# Fitting a nanobody to a helical face of phosphoglycerate mutase

How does a binder grip a surface where a few greasy side chains sit among many polar and charged ones? It has to cover the hydrocarbon without stripping water from polar groups that then have no partner. That was the problem posed by a mostly helical site on phosphoglycerate mutase from Bacillota, and the binder was a nanobody of 121 residues. All the structures and binding effects that follow were computed, and none was measured.

The target sequence: MRHGKAEPFQEGRADQDRELTAKGKKQSVMMADLALRWWPEGKTSLWASPYVRACQTAAFLEQTLDIETFHTHPAIAEGNLQGLYEEVLCKEKADIVCIVGHSPYLDQWAAKWTGTAVDFKTGSMALFEYDPYSGNEGSASLVLYLHPKAALFMK

The starting nanobody: QVQLVESGGGMVQPGGSLRLSCAASGFTFSDYLMSWVRRAPGKGPEWVSVIISSGAISSYADSVEGRFTISRDNAKNTLYLQMNSLKPEDTALYYCARIGGRRGRRGKSYWGQGTQVTVSS

Predicted structure:
Amino acid sequence: MRHGKAEPFQEGRADQDRELTAKGKKQSVMMADLALRWWPEGKTSLWASPYVRACQTAAFLEQTLDIETFHTHPAIAEGNLQGLYEEVLCKEKADIVCIVGHSPYLDQWAAKWTGTAVDFKTGSMALFEYDPYSGNEGSASLVLYLHPKAALFMK
Amino acid sequence: QVQLVESGGGMVQPGGSLRLSCAASGFTFSDYLMSWVRRAPGKGPEWVSVIISSGAISSYADSVEGRFTISRDNAKNTLYLQMNSLKPEDTALYYCARIGGRRGRRGKSYWGQGTQVTVSS
């Protein structure tokens, strides 16, 4: 999942402290509510970028889906797929791993795993069938991509 | 048993204000995301507002943004909705809801009995 719409960058403010806008909060709520309908069965492990906007986005998902395991990892903010793979993805025992992060890194990881371009808009989600033991840093097939506008048309 | 009891509804003129309360019992209130939902006459349920368990983040439907404020007091196990600048379109039965639970479990949301809000001249 890419974090919801955030406040614009301002000179003299730390980027990691930028918060969700009212629109970004609404995206996060609507996408989490939609996720109740299609989320796969099993245990979820939720990993977010430590940046405020990603943690705020993840909080709506965590509490809507009643996720017990929520962590942050700096590799998600840094675009460090190798670090995330070595410390999390190849060791993860949960049935579902959810990542809340940033563009362009999520787009790059999805393209590497699938060979398919995925354009993550703010608040968008994608579901993959992921194999951590295939290829370099895993491989995946895209199952579902949801643009945040989908929540306006689905009940 | 999970219980949610709404109060503070009533009749008010357009432009008026009301404060709804929801007393929660039978669960650890501070662990849950809470929501307000309303049902207008002849319509289905409409989401109004949501607040995370800590109270630090909330969100609103476009129709109430800037007029309504959701809050919670975790020490008192109480959810609130401050409704300002009320319009006839806000006339509805307002429900307090505990949202969430295990995915794929449709019966996991809990609702109160509702409190009626009527905005009329």

Numbering runs sequentially along each chain and follows no antibody scheme. In the starting model, the binder's CDR2 loop lay against target Lys25, Gln56, Phe60 and Gln63, and CDR1 also reached Gln63. From the binder's framework, Trp47 rested on target Val29, and Asp62 formed a salt bridge with target Lys26. Each trial mutated the best design so far, which we will call the current lead.

## Trial 1: S59Y

Ser59, in the binder's CDR2, rested against target Lys25, and S59Y gave it a large aromatic ring. In this variant, the predicted hold on the target was far weaker than in the starting design. No reliable bound arrangement emerged, perhaps because the ring had too little room. Serine stayed.

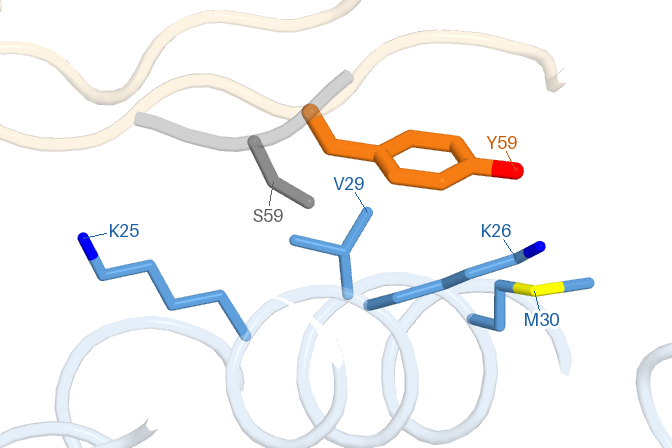
S59Y near target Lys25, Lys26, Val29 and Met30, with the old side chain in gray, the new one in orange and target residues in blue. These views use one predicted model apiece and draw its polar contacts as dashes; only those that persist from model to model count as bonds in the text.

## Trial 2: I52L

I52L moved a methyl branch on a CDR2 residue that touched target Phe60 and Gln63. Predicted binding improved, and the variant became the current lead. Leucine kept those contacts and also reached target Ala59. Since the two side chains are isomers, the gain probably came from a shape that fitted the helix better.

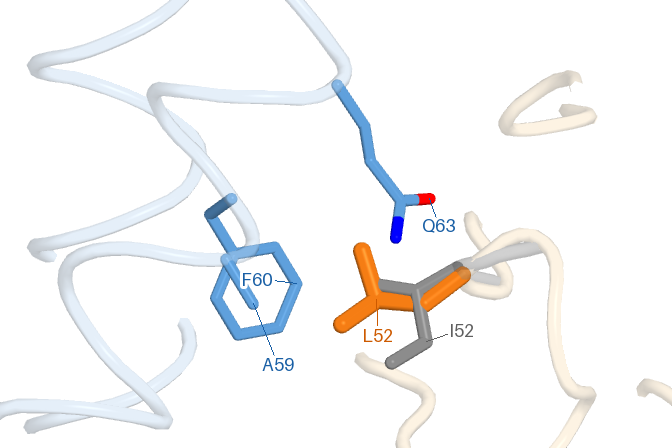
I52L beside target Ala59, Phe60 and Gln63.

## Trial 3: G104A

Gly104, in CDR3, had no lasting contact with the target, and G104A added a methyl group. Against the current lead, this was predicted to leave binding about the same. Alanine found no partner either, which may explain the indifference, and it was not kept.

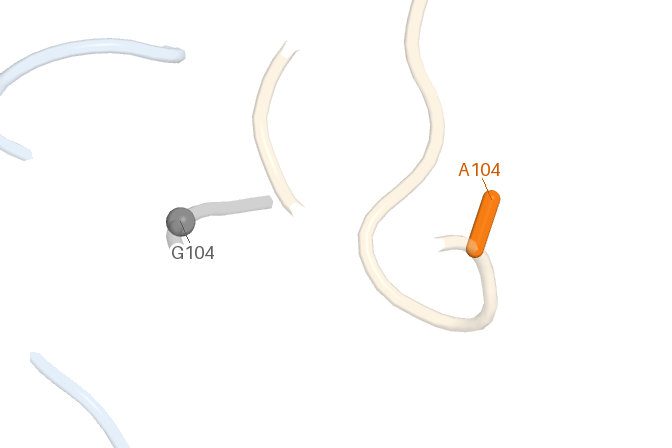
G104A, with the old binder laid onto the new pose and no target residue close enough to draw.

## Trial 4: G101H

Another CDR3 glycine, Gly101, grazed target Thr64, Leu65 and Asp66. Introducing G101H decreased the predicted affinity. Histidine brushed the same residues and target Leu36 as well, but settled firmly on none. It may have cost the loop some of glycine's conformational freedom while offering little in return. Glycine remained.

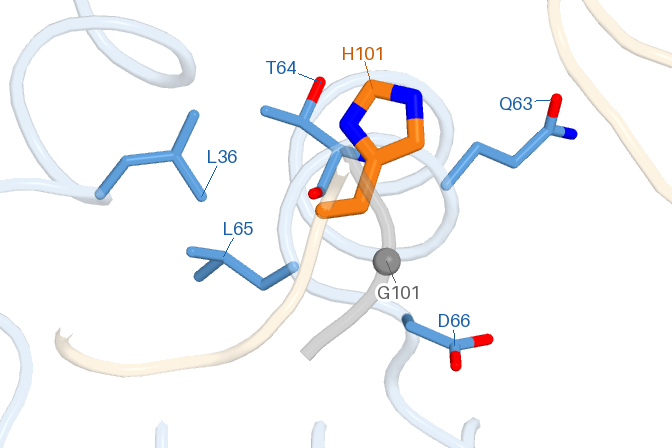
G101H among target Leu36, Gln63, Thr64, Leu65 and Asp66.

## Trial 5: S53H

Ser53, in CDR2, hydrogen-bonded to target Gln63 through both its backbone and its side chain. For S53H, the computed verdict was a large loss. The model could no longer place the binder with confidence. A rigid ring plausibly could not sit where the small hydroxyl had, and the mutation was dropped.

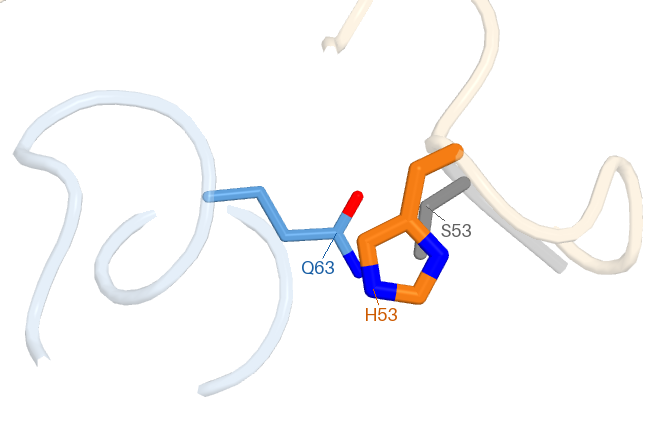
S53H next to target Gln63.

## Trial 6: R105P

In the current lead, Arg105 of CDR3 formed a salt bridge with target Glu41. The mutation under test was R105P, and the resulting binder was predicted to be about as tight as before. Proline made no persistent contact, so the bridge seemed to be worth little here, as is common for ion pairs exposed to water. The lead kept arginine.

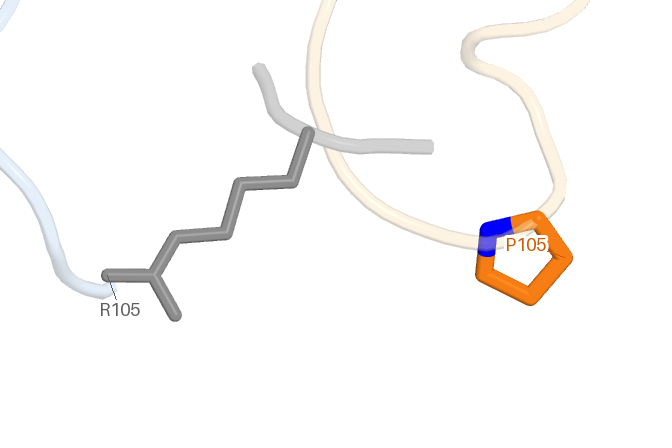
R105P, with the old binder superimposed on the new pose and no target residue within drawing range.

## Trial 7: L33V

Leu33, in CDR1, leaned on target Gln63, and L33V shortened it by a carbon. In this variant, the modelled association was far weaker, and no convincing complex formed. Valine branches right beside the backbone and may have lacked the reach this position needed. Leucine was retained.

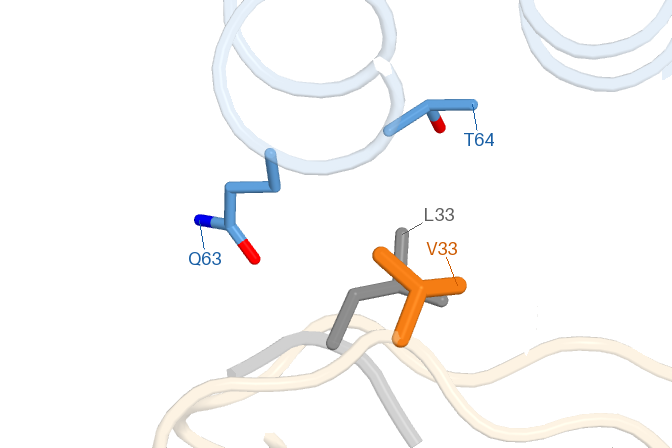
L33V near target Gln63 and Thr64.

## Trial 8: I57L

Ile57, in CDR2, lay against target Lys25, Gln56 and Phe60. After I57L, predicted binding improved, and the current lead now carried leucine at both 52 and 57. The new residue held on to target Gln56 and Phe60 but gave up Lys25. The contacts alone did not explain the gain, though leucine may have sat more comfortably against the aromatic ring.

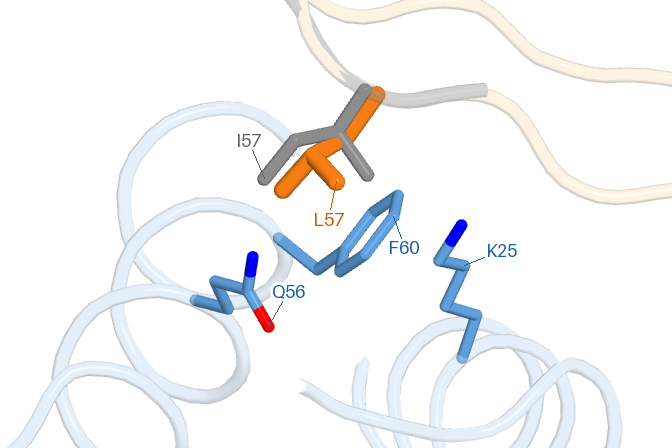
I57L beside target Lys25, Gln56 and Phe60.

## Trial 9: L52T/L57V

Binder Leu52 covered target Ala59, Phe60 and Gln63, while Leu57 covered Gln56 and Phe60. Against the current lead, L52T/L57V was predicted to make a far poorer binder, with no dependable placement. Both replacements were shorter, and threonine was also polar, so the packing around target Phe60 probably suffered. Their effects could not be separated, and neither was kept.

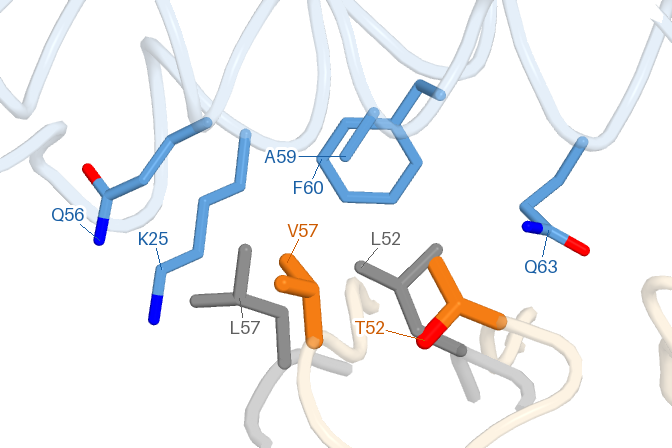
L52T/L57V with target Lys25, Gln56, Ala59, Phe60 and Gln63.

## Trial 10: D31S/L52I

Asp31, in CDR1, had no regular partner, whereas binder Leu52 touched target Ala59, Phe60 and Gln63. Introducing D31S/L52I left the predicted affinity essentially unchanged, and the lead stood. Ser31 made no lasting contact, and Ile52 lost target Ala59.

Why did undoing an earlier gain cost so little? D31S may have compensated, or the choice of isomer may have mattered less once Leu57 was present. This trial could not tell us which.

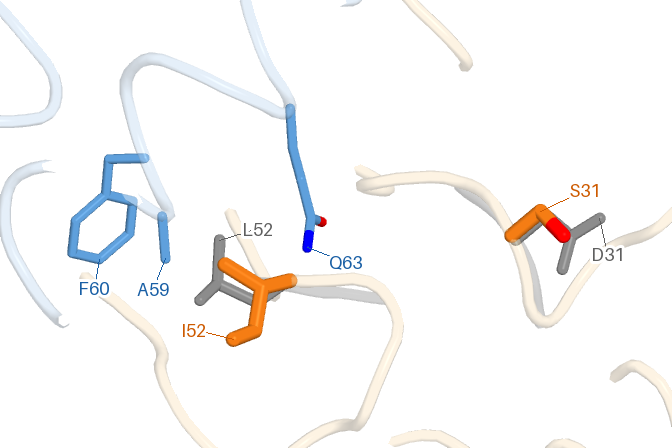
D31S/L52I with target Ala59, Phe60 and Gln63.

## Trial 11: S53W

S53W put the largest side chain in place of the CDR2 serine that hydrogen-bonded to target Gln63. The predicted verdict was a heavy loss, with no trustworthy bound structure. Taken with histidine, this suggested that the position tolerated stiff, bulky rings poorly. The lead was unchanged.

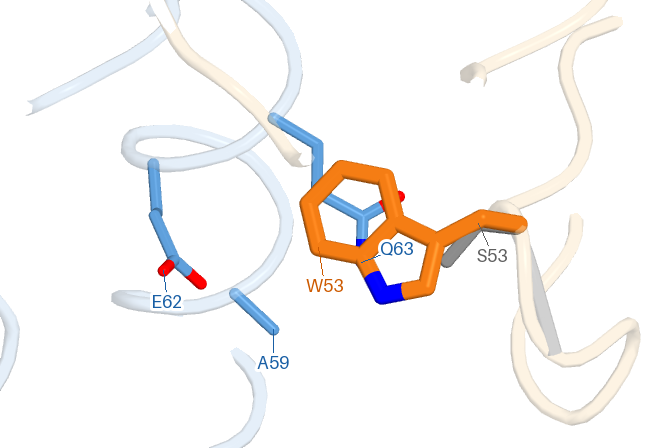
S53W laid onto the earlier design's pose, with target Ala59, Glu62 and Gln63.

## Trial 12: I99T

Ile99, in CDR3, only skimmed target Leu36. Here the mutation was I99T, and the result was expected to bind about as tightly as the current lead. The smaller, more polar threonine had no stable contact, suggesting that the glancing touch had contributed little. It was not carried forward.

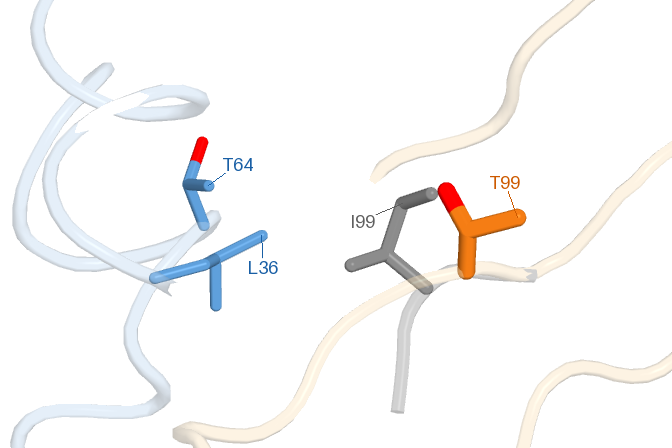
I99T near target Leu36 and Thr64.

## Trial 13: L33K/S53K

Binder Leu33 and Ser53 both met target Gln63, one by packing and the other by hydrogen bonding. In the L33K/S53K variant, the predicted grip on the target was stronger, and this became the current lead.

Lys33 lay along target Gln63 and Thr64. Lys53 preserved the backbone hydrogen bond to Gln63, packed against that residue and formed a salt bridge with target Glu62. CDR3 also engaged: binder Gly101 and Gly104 made backbone-to-backbone hydrogen bonds with target Thr64 and Leu65, respectively, and binder Arg105 came to rest against target Glu41.

Lysine offers a flexible hydrocarbon stem with a charged tip, which plausibly let it lie along the helix where rings had failed. Because the mutations arrived together, the credit belongs to the pair.

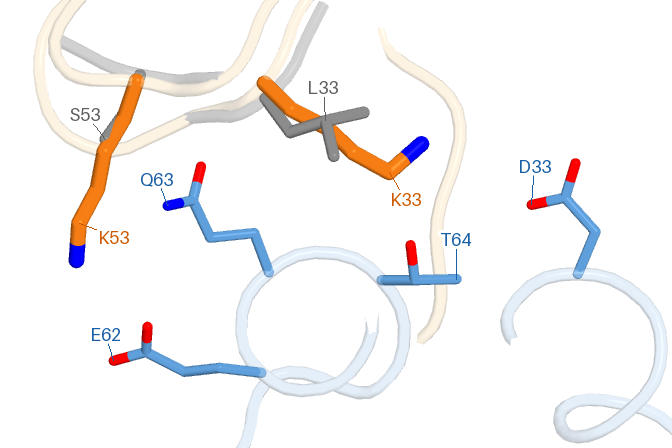
L33K/S53K with target Asp33, Glu62, Gln63 and Thr64.

## Trial 14: S59L

Ser59 of CDR2 still sat against target Lys25. After S59L, modelled binding deteriorated sharply. Leucine touched target Lys25, Lys26 and Val29, and binder Ser58 gained a backbone hydrogen bond to Lys25. However, binder Trp47 and Val50 both lost their hold on target Val29.

The larger residue seemed to have won its own contacts by displacing more useful ones. As with tyrosine, the likely problem was size, and serine stayed.

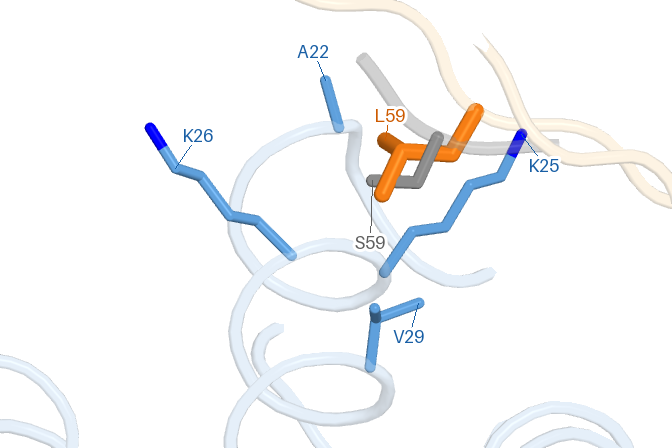
S59L among target Ala22, Lys25, Lys26 and Val29.

## Trial 15: L52T/K53S

In CDR2, Leu52 rested on target Ala59, Phe60 and Gln63, and Lys53 engaged target Glu62 and Gln63. Against the current lead, L52T/K53S was predicted to give a much poorer binder, and no clear docking emerged. Serine could not supply the salt bridge, and threonine offered less hydrocarbon, so either or both may have been responsible. Both were discarded.

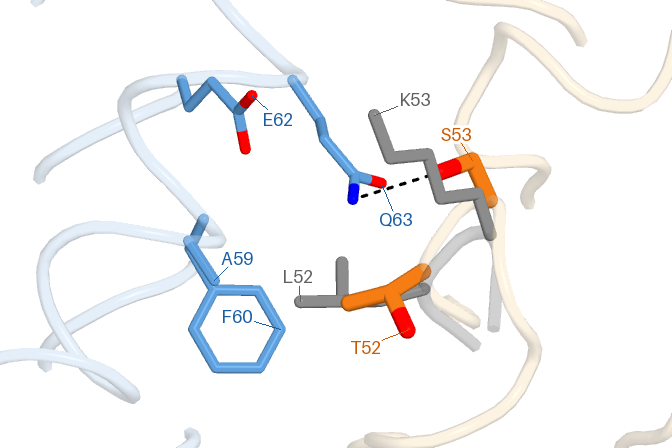
L52T/K53S beside target Ala59, Phe60, Glu62 and Gln63.

## Trial 16: L57R

Leu57 of CDR2 contacted target Gln56 and Phe60. Introducing L57R greatly decreased the computed affinity and left the binder's placement uncertain. A long, charged side chain was probably ill suited to a spot that had accepted isoleucine and leucine, since burying a charge is costly. Leucine remained.

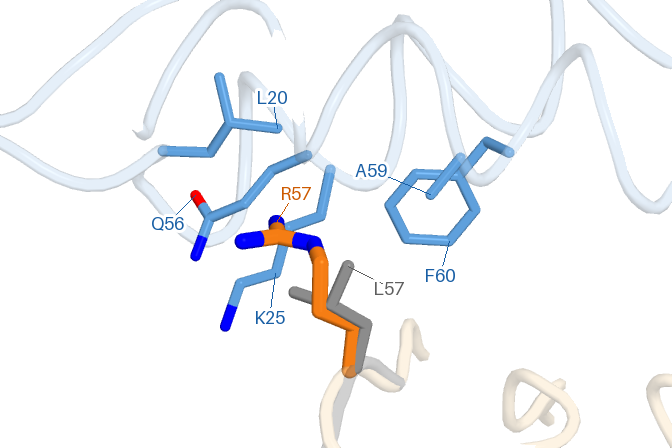
L57R laid onto the earlier design's pose, with target Leu20, Lys25, Gln56, Ala59 and Phe60.

## Trial 17: L52N/R105H

Binder Leu52 lay over target Ala59, Phe60 and Gln63, while Arg105 in CDR3 both packed and paired its charge with target Glu41. The combination evaluated was L52N/R105H, and it was predicted to bind far more loosely, without a credible complex. A polar amide beside target Phe60 was the likelier culprit, given that Arg105 had been dispensable earlier. That had been a different lead, however, so histidine could not be cleared. Neither mutation was kept.

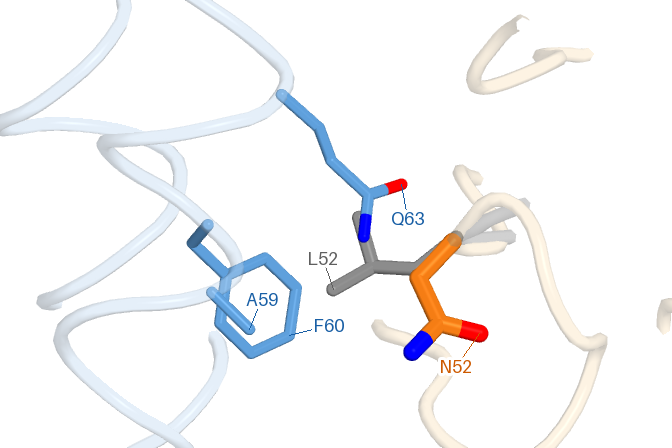
L52N, with the variant laid onto the earlier design's pose beside target Ala59, Phe60 and Gln63.

## Trial 18: L52T/L57G

Together, the CDR2 leucines covered target Gln56, Ala59, Phe60 and Gln63. L52T/L57G made one smaller and polar and removed the other's side chain. In this variant, predicted binding was far weaker than in the current lead, and no well-defined complex remained. Loss of the hydrophobic cover on target Phe60 was the probable cause, though each mutation's share was unknown. The lead stood.

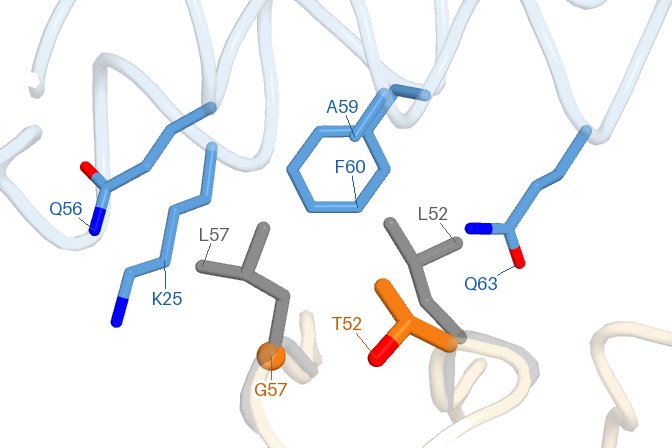
L52T/L57G laid onto the earlier design's pose, with target Lys25, Gln56, Ala59, Phe60 and Gln63.

## What this target wants from a binder

The best design overall was L33K/I52L/S53K/I57L, reached in trial 13. It was predicted to bind far better than the starting nanobody, and its interface was modelled with confidence.

Its sequence: QVQLVESGGGMVQPGGSLRLSCAASGFTFSDYKMSWVRRAPGKGPEWVSVILKSGALSSYADSVEGRFTISRDNAKNTLYLQMNSLKPEDTALYYCARIGGRRGRRGKSYWGQGTQVTVSS

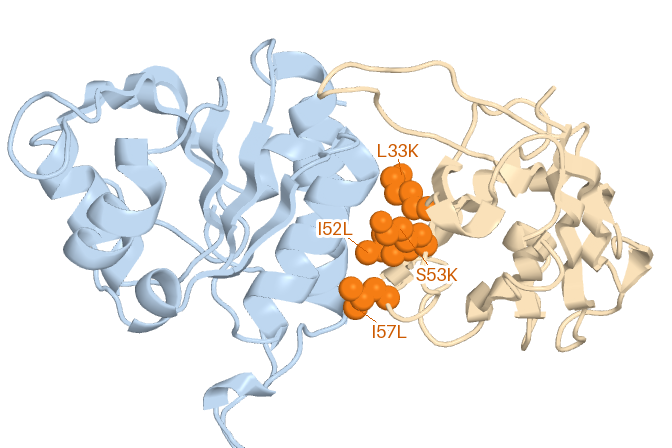
The whole final complex, with the target in pale blue, the binder in pale orange and the side chains of L33K/I52L/S53K/I57L as orange spheres.

The predictions favored an interface centered on target Phe60 and Gln63. Binder positions 52 and 57 did best with medium-sized aliphatic side chains against Phe60. Leucine led at both, although its edge over isoleucine at 52 was less certain. Beside that patch, the predictions favored lysines at binder positions 33 and 53 as a pair, lying against target Gln63, with Lys53 reaching target Glu62.

On the other target helix, they favored a small serine at binder position 59, leaving binder Trp47 and Val50 on target Val29, near the salt bridge from binder Asp62 to target Lys26. CDR3 contributed backbone hydrogen bonds, with glycine preferred over histidine at 101. Single mutations at binder positions 99, 104 and 105 mattered little, but all were tested before those bonds appeared.

The predictions argued against bulk at binder position 59, rings at 53, a short branched residue at 33 and arginine at 57. Every combination that put a small polar residue at 52 also fared badly. What they favored was close hydrocarbon packing over target Phe60, with long, flexible, positively charged side chains at its polar rim.